The target is Fas apoptotic inhibitory molecule 1.

Target sequence: MSGDLVGVWEVALSDGVHRIEFEHGTTTGKRVICIDGKEVVRRDWMFKLVGKETFNVGGTDTKATINIDAISGFAYEYTLEINGRSLKSYMENRSKITNTWLLNLDGADCRIVLEKDTMDIWCNGQKMETAGEFVDDGTETHFMIGDHDCCIKAVSSGRRREGIIHSLLVDGTEISSSPE

Starting minibinder sequence: PSLEVIIVKERLKKIHKKFRKIVEEGGLESEEAIKRYIELVKQLIEIAEKYGKNPLLRNDLIKLAAVLFYYEGIEESEEIRELKAKAISILRQ

Modelled complex:
Amino acid sequence: MSGDLVGVWEVALSDGVHRIEFEHGTTTGKRVICIDGKEVVRRDWMFKLVGKETFNVGGTDTKATINIDAISGFAYEYTLEINGRSLKSYMENRSKITNTWLLNLDGADCRIVLEKDTMDIWCNGQKMETAGEFVDDGTETHFMIGDHDCCIKAVSSGRRREGIIHSLLVDGTEISSSPE
Amino acid sequence: PSLEVIIVKERLKKIHKKFRKIVEEGGLESEEAIKRYIELVKQLIEIAEKYGKNPLLRNDLIKLAAVLFYYEGIEESEEIRELKAKAISILRQ
């Protein structure tokens, strides 16, 4: 199960960070894809040793493709695309249109994601019910995590280069954003 | 949800899709793109004037307005600033 592991990728989507594991048998053409520990594709034998496998990630319309290319007669290259983009390009674009906060609430880890192109907010894979409002210097988007009052504020930075600053407040306390 | 609410939500989705296309095509750099953006803001205002207090549509309107007005990289003429102020005034009530 393990000697054929040739690819491991982590893909940060709004609903969670997903781990993709790929096995390739270079004699048999075996292809096995596991997402978050669950097998989603198994081909025990393939006539072609190169090609592509396309599958869904995260239970959404997000599609991933693993490319299997020969580098030489001895070696293969394995790359991952998300929705038709290289993983690097996809993640760079996502970092521009999302903000992520990681925090601990009542002993539980919370991953909060704002999608700036829709104003949707996700918490640990659940899209939150939100209430938005305009205020003097921007917007406030309110939601609840359990008994905690949460708000994401979008405020003009006053600096054109920095654009709009998004800040998460939980029970009135600002939370530092996290890179993904 | 009523048929009217569904139809209005589809109108909002169309506005959003057209805005994303403007952004993808280079943003508000040309007179043509600016005119298209202004048309979208005017459409948003029209919908907000009629439905801005409808509890089934209000949050969708506020979310779309926030996307249109607070998406990074928009430079504003006087006309755009006036339209934004009008839209925000309607939706803050």
């Amino acid at each position: 199960m393990s000697g054929d592991l040739v690819g491991v990728w982590e893909v940060a989507l709004s609903d969670g960070v997903h781990r993709i594991e790929f096995e390739h048998g270079t004699t048999t053409g075996k292809r096995v894809i596991c997402i978050d520990g669950k097998e989603v594709v198994r081909r025990d034998w393939m006539f072609k040793l190169v090609g592509k496998e396309t599958f869904n990630v995260g239970g959404t319309d997000t599609k991933a493709t693993i490319n299997i290319d020969a580098i030489s007669g001895f070696a293969y290259e394995y790359t991952l695309e998300i929705n038709g983009r290289s993983l690097k390009s996809y993640m760079e674009n996502r970092s521009k249109i999302t903000n992520t906060w990681l925090l601990n609430l009542d002993g539980a880890d919370c991953r909060i994601v704002l999608e700036k192109d829709t104003m949707d907010i996700w918490c640990n894979g659940q899209k939150m019910e939100t209430a938005g409002e305009f205020v003097d210097d921007g917007t406030e988007t309110h939601f609840m995590i359990g008994d905690h009052d949460c708000c994401i504020k979008a405020v003009s930075s006053g600096r054109r280069r920095e654009g709009i600053i998004h800040s998460l407040l939980v029970d009135g306390t600002e939370i530092s954003s996290s890179p993904e | 949800p009523s048929l009217e609410v569904i139809i209005v939500k589809e109108r909002l989705k169309k506005i959003h899709k057209k805005f994303r296309k403007i952004v993808e095509e280079g943003g508000l750099e040309s007179e043509e793109a600016i005119k298209r953006y202004i048309e979208l803001v005017k459409q948003l205002i029209e919908i907000a004037e009629k439905y801005g207090k409808n509890p089934l549509l209000r949050n969708d309107l506020i979310k779309l307005a926030a996307v249109l007005f607070y998406y990074e990289g928009i430079e504003e003429s006087e006309e755009i600033r006036e339209l934004k102020a009008k839209a925000i005034s309607i939706l803050r009530q």

All structures here are computed, so every effect on binding is a prediction rather than a measurement.

In trial 1, with the binder swap H16N, predicted binding to the target gets better. Both side chains hydrogen-bond from helix 1 to the backbone of target D117, although asparagine gives up contact with target T118. The smaller residue may let its neighbors settle closer, since binder R20 gains a salt bridge to D117 and binder Y71 reaches target I97. This variant becomes the parent.

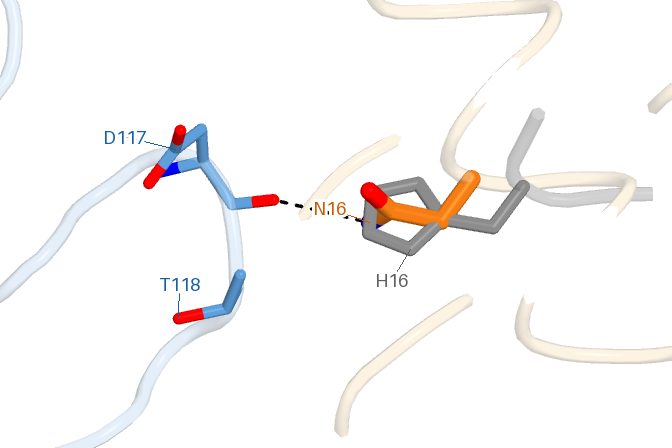
H16N beside target D117 and T118, with the old side chain in gray, the new one in orange and target residues in blue. Each close-up shows one of several predicted models, with close polar atoms joined by dashes; some don't hold up in repeat predictions, and the text doesn't count them.

Trial 2 combines Y70A and I88S, and modeled binding trails far behind that of the parent. On helix 3, binder Y70 spans target F134, G138, T139 and I164, of which alanine reaches only I164. On helix 4, serine only grazes F134, where I88 sits firmly. Lost hydrophobic contact is the likely cost, though neither swap is tested alone.

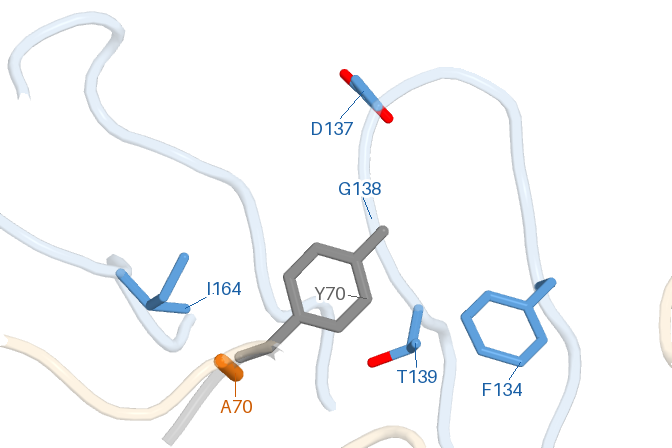
Y70A with target F134, G138, T139 and I164.

N16S, in trial 3, is predicted to be unfavorable for binding. Serine appears too short to keep the hydrogen bond to the backbone of target D117, and binder R20 also lies less closely against that residue. The parent keeps N16.

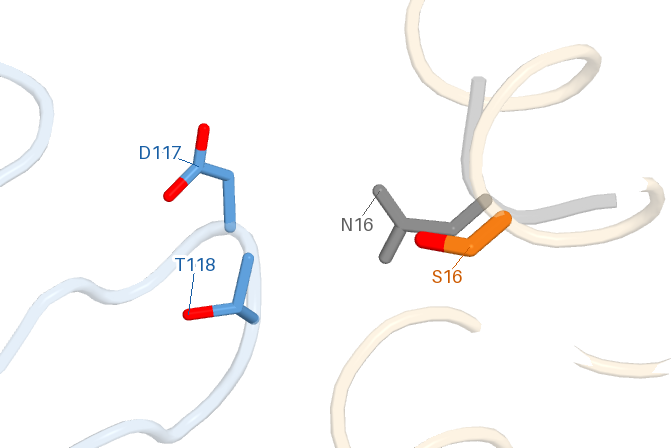
N16S with target D117 and T118.

When it comes to P1M, R20M and Y71F in trial 4, predicted binding stays about where it was. Binder position 1 has no lasting target contact either way. M20 trades the salt bridge to target D117 for contact with I97, K116 and D117, the target patch that F71 leaves. The binder shifts, losing its K63 salt bridge to target D120 while N16 gains a hydrogen bond to the backbone of target K116. Gains and losses may cancel, and the parent is retained.

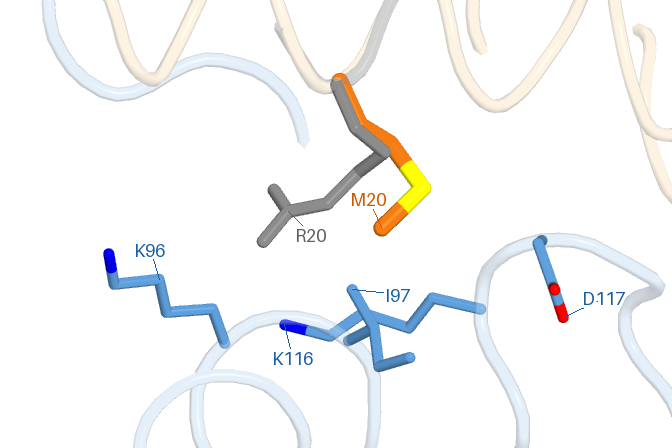
R20M with target I97, K116 and D117, the parent superimposed on the variant's pose.

In trial 5, computed binding by the K63W variant falls far short of the parent's. Binder K63, on helix 3, lies against target M119 and pairs its charge with target D120. Tryptophan is bulky and uncharged, so it probably suits neither the space nor the acid. The variant cannot be placed reliably on the target, leaving its contacts unknown.

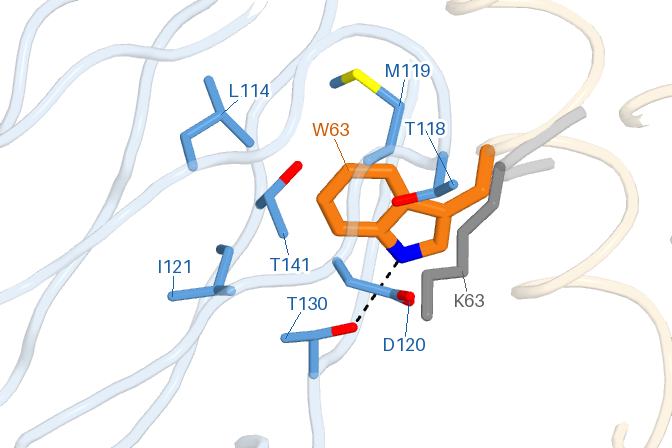
K63W with target T118, M119, D120 and T130.

Trial 6 pairs N59L with Y70V, a combination predicted to be highly unfavorable for binding. No dependable complex emerges. Leucine lacks the amide with which binder N59, on helix 3, hydrogen-bonds to the backbone of target T130 and G132. Valine has much less surface than tyrosine to offer the patch around target F134. Either loss could be responsible.

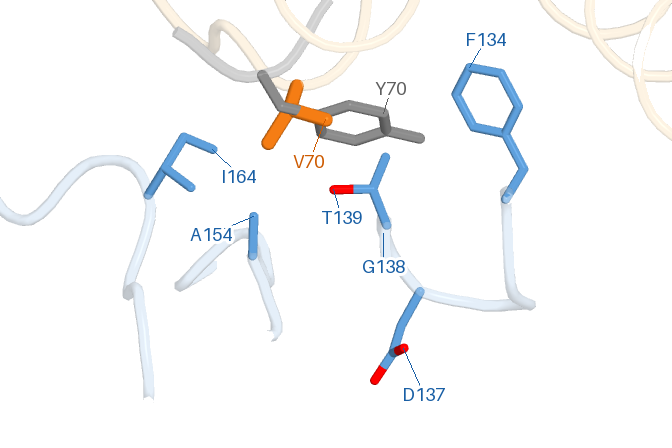
Y70V with target F134, G138, T139 and I164.

With N16H, A65F and R92W in trial 7, modeled binding gets much worse. H16 keeps the backbone bond to target D117, but reverses the swap of trial 1. W92, on helix 4, rests on target F134 and V135 without arginine's salt bridge to D136 or its bond to the F134 backbone. F65 still meets F134 while binder I62 and Y70 lose it, suggesting that the added rings crowd this site.

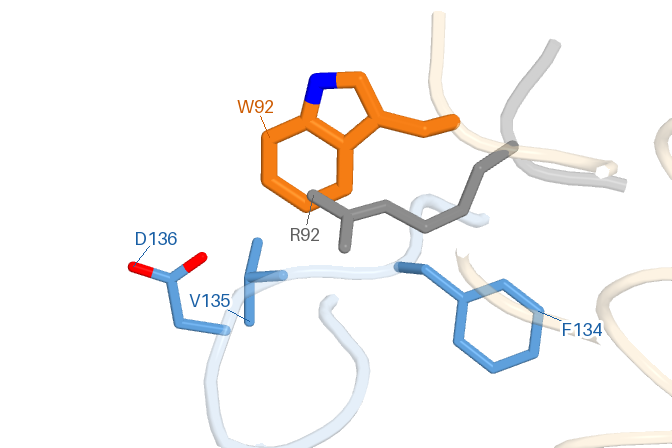
R92W with target F134, V135 and D136.

Predicted binding by the E75W variant of trial 8 resembles that of the parent. This binder loop position lies against target R160 as either glutamate or tryptophan, so its negative charge seems dispensable. Binder F69 gains contact with target F134, while binder Y71 loses target I97. The swap is not carried forward.

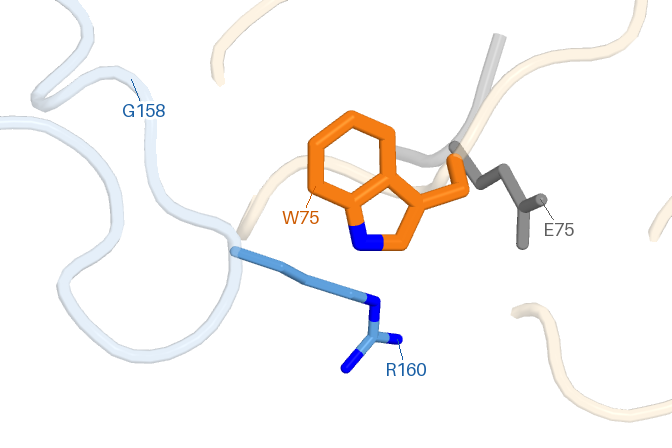
E75W with target G158 and R160.

Y71R, in trial 9, is roughly neutral for computed binding. From its loop, binder Y71 covers target I97, K116 and D117, whereas arginine touches only D117 and forms no salt bridge with it. Binder R20 also eases away from D117. The tyrosine's wider contacts apparently add little, and the parent is unchanged.

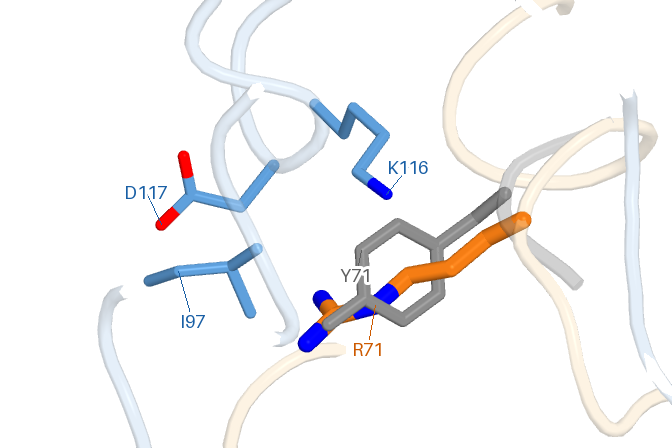
Y71R with target I97, K116 and D117.

Trial 10 introduces N16L and E24W, and predicted binding gets worse. The leucine side chain cannot hydrogen-bond to the backbone of target D117 and only brushes it. W24 reaches target R85 from a helix 1 position that has no stable contact in the parent. The lost bond is the likelier cause, given N16S, but the two swaps are not separated.

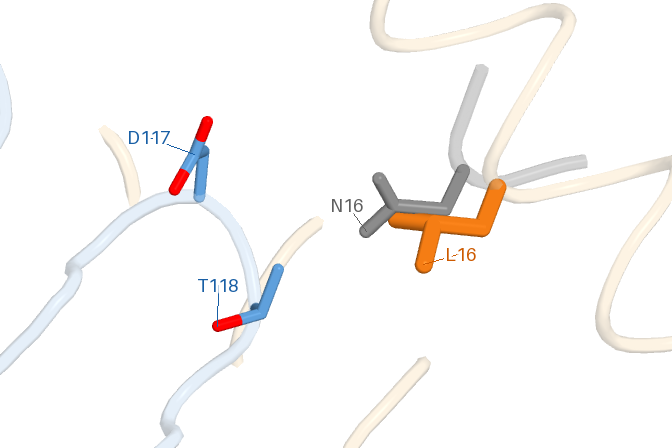
N16L with target D117 and T118.

In trial 11, binding by the K63Y variant is expected to lag far behind the parent's. As with tryptophan, the binder has no trustworthy placement on the target. Tyrosine's hydroxyl apparently cannot stand in for the positive charge facing target D120, and its rigid ring may fit poorly beside target M119.

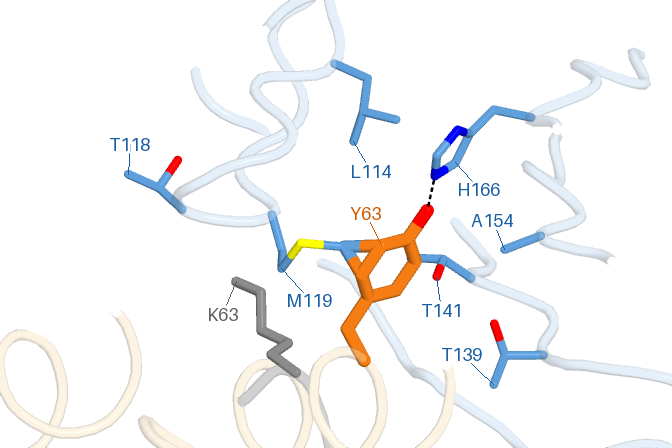
K63Y with target L114, T118, M119 and T141.

K63F and R92V, together in trial 12, are strongly unfavorable for predicted binding. The bound arrangement is again uncertain. The swaps remove the charges that pair with target D120 and D136. Since both other aromatic residues at binder position 63 have this effect alone, K63F may be sufficient, and the share due to R92V is unknown.

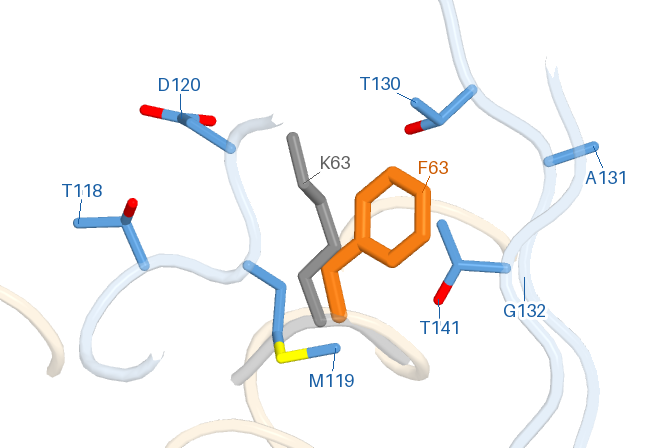
K63F with target M119, D120, T130 and G132.

For I62R, E75R and L91V in trial 13, computed binding gets much worse. R62, on helix 3, keeps target F134 but loses G132, and brings a charge to a largely nonpolar patch. R75 leaves target R160, perhaps through repulsion, while the shorter V91 on helix 4 still reaches F134. Nearby contacts rearrange, and binder R92 loses its bond to the F134 backbone. No single swap can be assigned the decline.

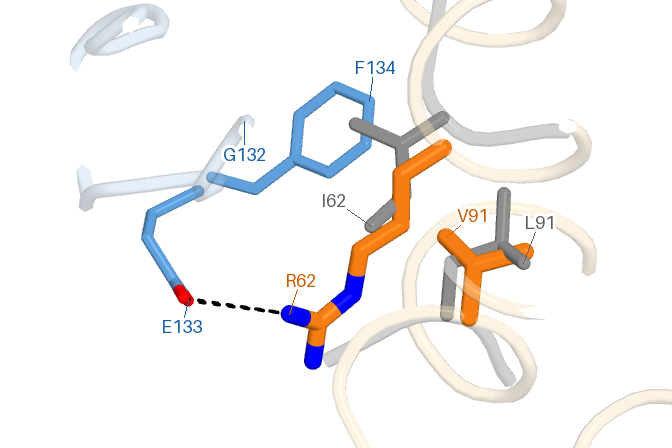
I62R and L91V with target G132, E133 and F134.

Modeled binding by the K63I variant of trial 14 trails that of the parent. Isoleucine forfeits the salt bridge to target D120 and makes only glancing contact with target M119 and its surroundings. Binder R20 also loses its salt bridge. The penalty is smaller than with aromatic residues, which suggests that losing the lysine is costly and that a ring adds to the cost. The H16N design remains the parent.

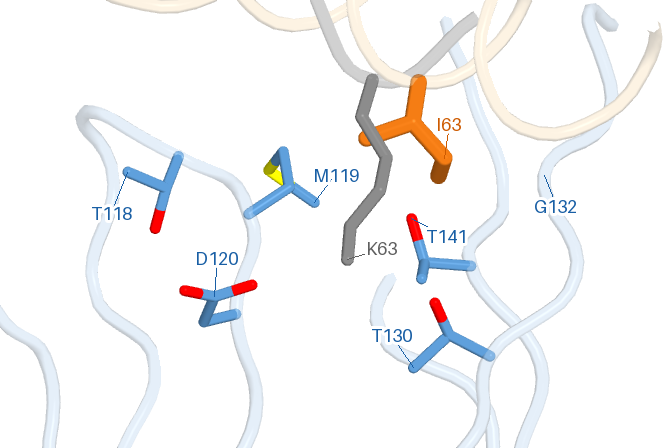
K63I with target T118, M119, D120 and T130.

Trial 15 joins N59Q to G73D, and the pair is predicted to be favorable for binding. Q59 keeps the backbone hydrogen bond to target G132, drops the one to T130 and settles against A131. In the binder loop, G73 only skims target R160, whereas D73 hydrogen-bonds to target S156 and the backbone of G163. This polar anchor may outweigh binder Y70's lost contact with target I164, although either swap could supply the gain. Both enter the parent.

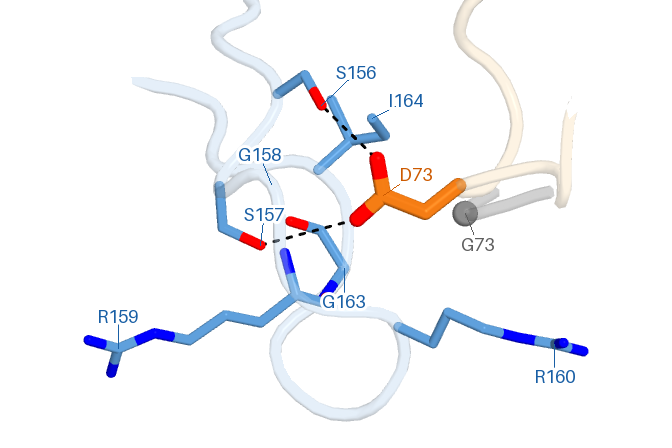
G73D with target S156, R160 and G163.

With R20M, A66V and R92I in trial 16, predicted binding gets better. On helix 3, A66 touches only target M119, while valine also reaches F134 and T139, plausibly filling a small gap. M20 stays against target D117 without a salt bridge. I92 gives up the salt bridge to target D136 and nearly all contact with F134. Valine's added contacts are the most evident explanation, but it is not tested alone. All three swaps are kept.

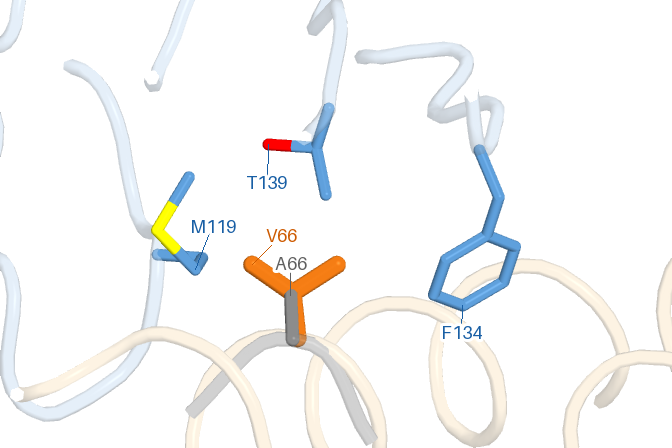
A66V with target M119, F134 and T139.

The best design overall carries H16N, R20M, N59Q, A66V, G73D and R92I, and is predicted to bind far better than the starting minibinder, with a confidently modeled interface.

Final sequence: PSLEVIIVKERLKKINKKFMKIVEEGGLESEEAIKRYIELVKQLIEIAEKYGKNPLLRQDLIKLAVVLFYYEDIEESEEIRELKAKAISILIQ

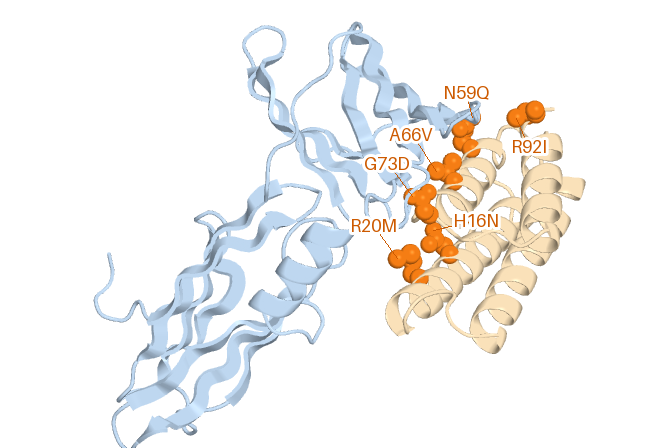
The final complex, with the target in pale blue, the binder in pale orange and side chains that differ from the start as orange spheres.

The predictions favor a binder whose helix 3 covers target F134 and M119 with closely fitted, mostly nonpolar side chains. Binder I62, A65, V66 and Y70, joined by I88 from helix 4, surround F134. Position 63 does best as lysine, whose flexible chain lies on target M119 while its charge meets D120. Around this core, the preferred binder residues make hydrogen bonds: asparagine at 16 to the backbone of target D117, an amide at 59 to the backbone of target G132, and aspartate at 73 to target S156.

Binder positions 71 and 75 each tolerate a quite different side chain, and the best design does without the salt bridges from 20 and 92. The predictions disfavor replacing K63, especially with a ring, and losing the hydrogen bond at 16. On the less direct evidence of combined swaps, they also disfavor shrinking Y70 or I88, making position 59 nonpolar, adding rings at 65 and 92, and placing arginine at 62 beside target F134.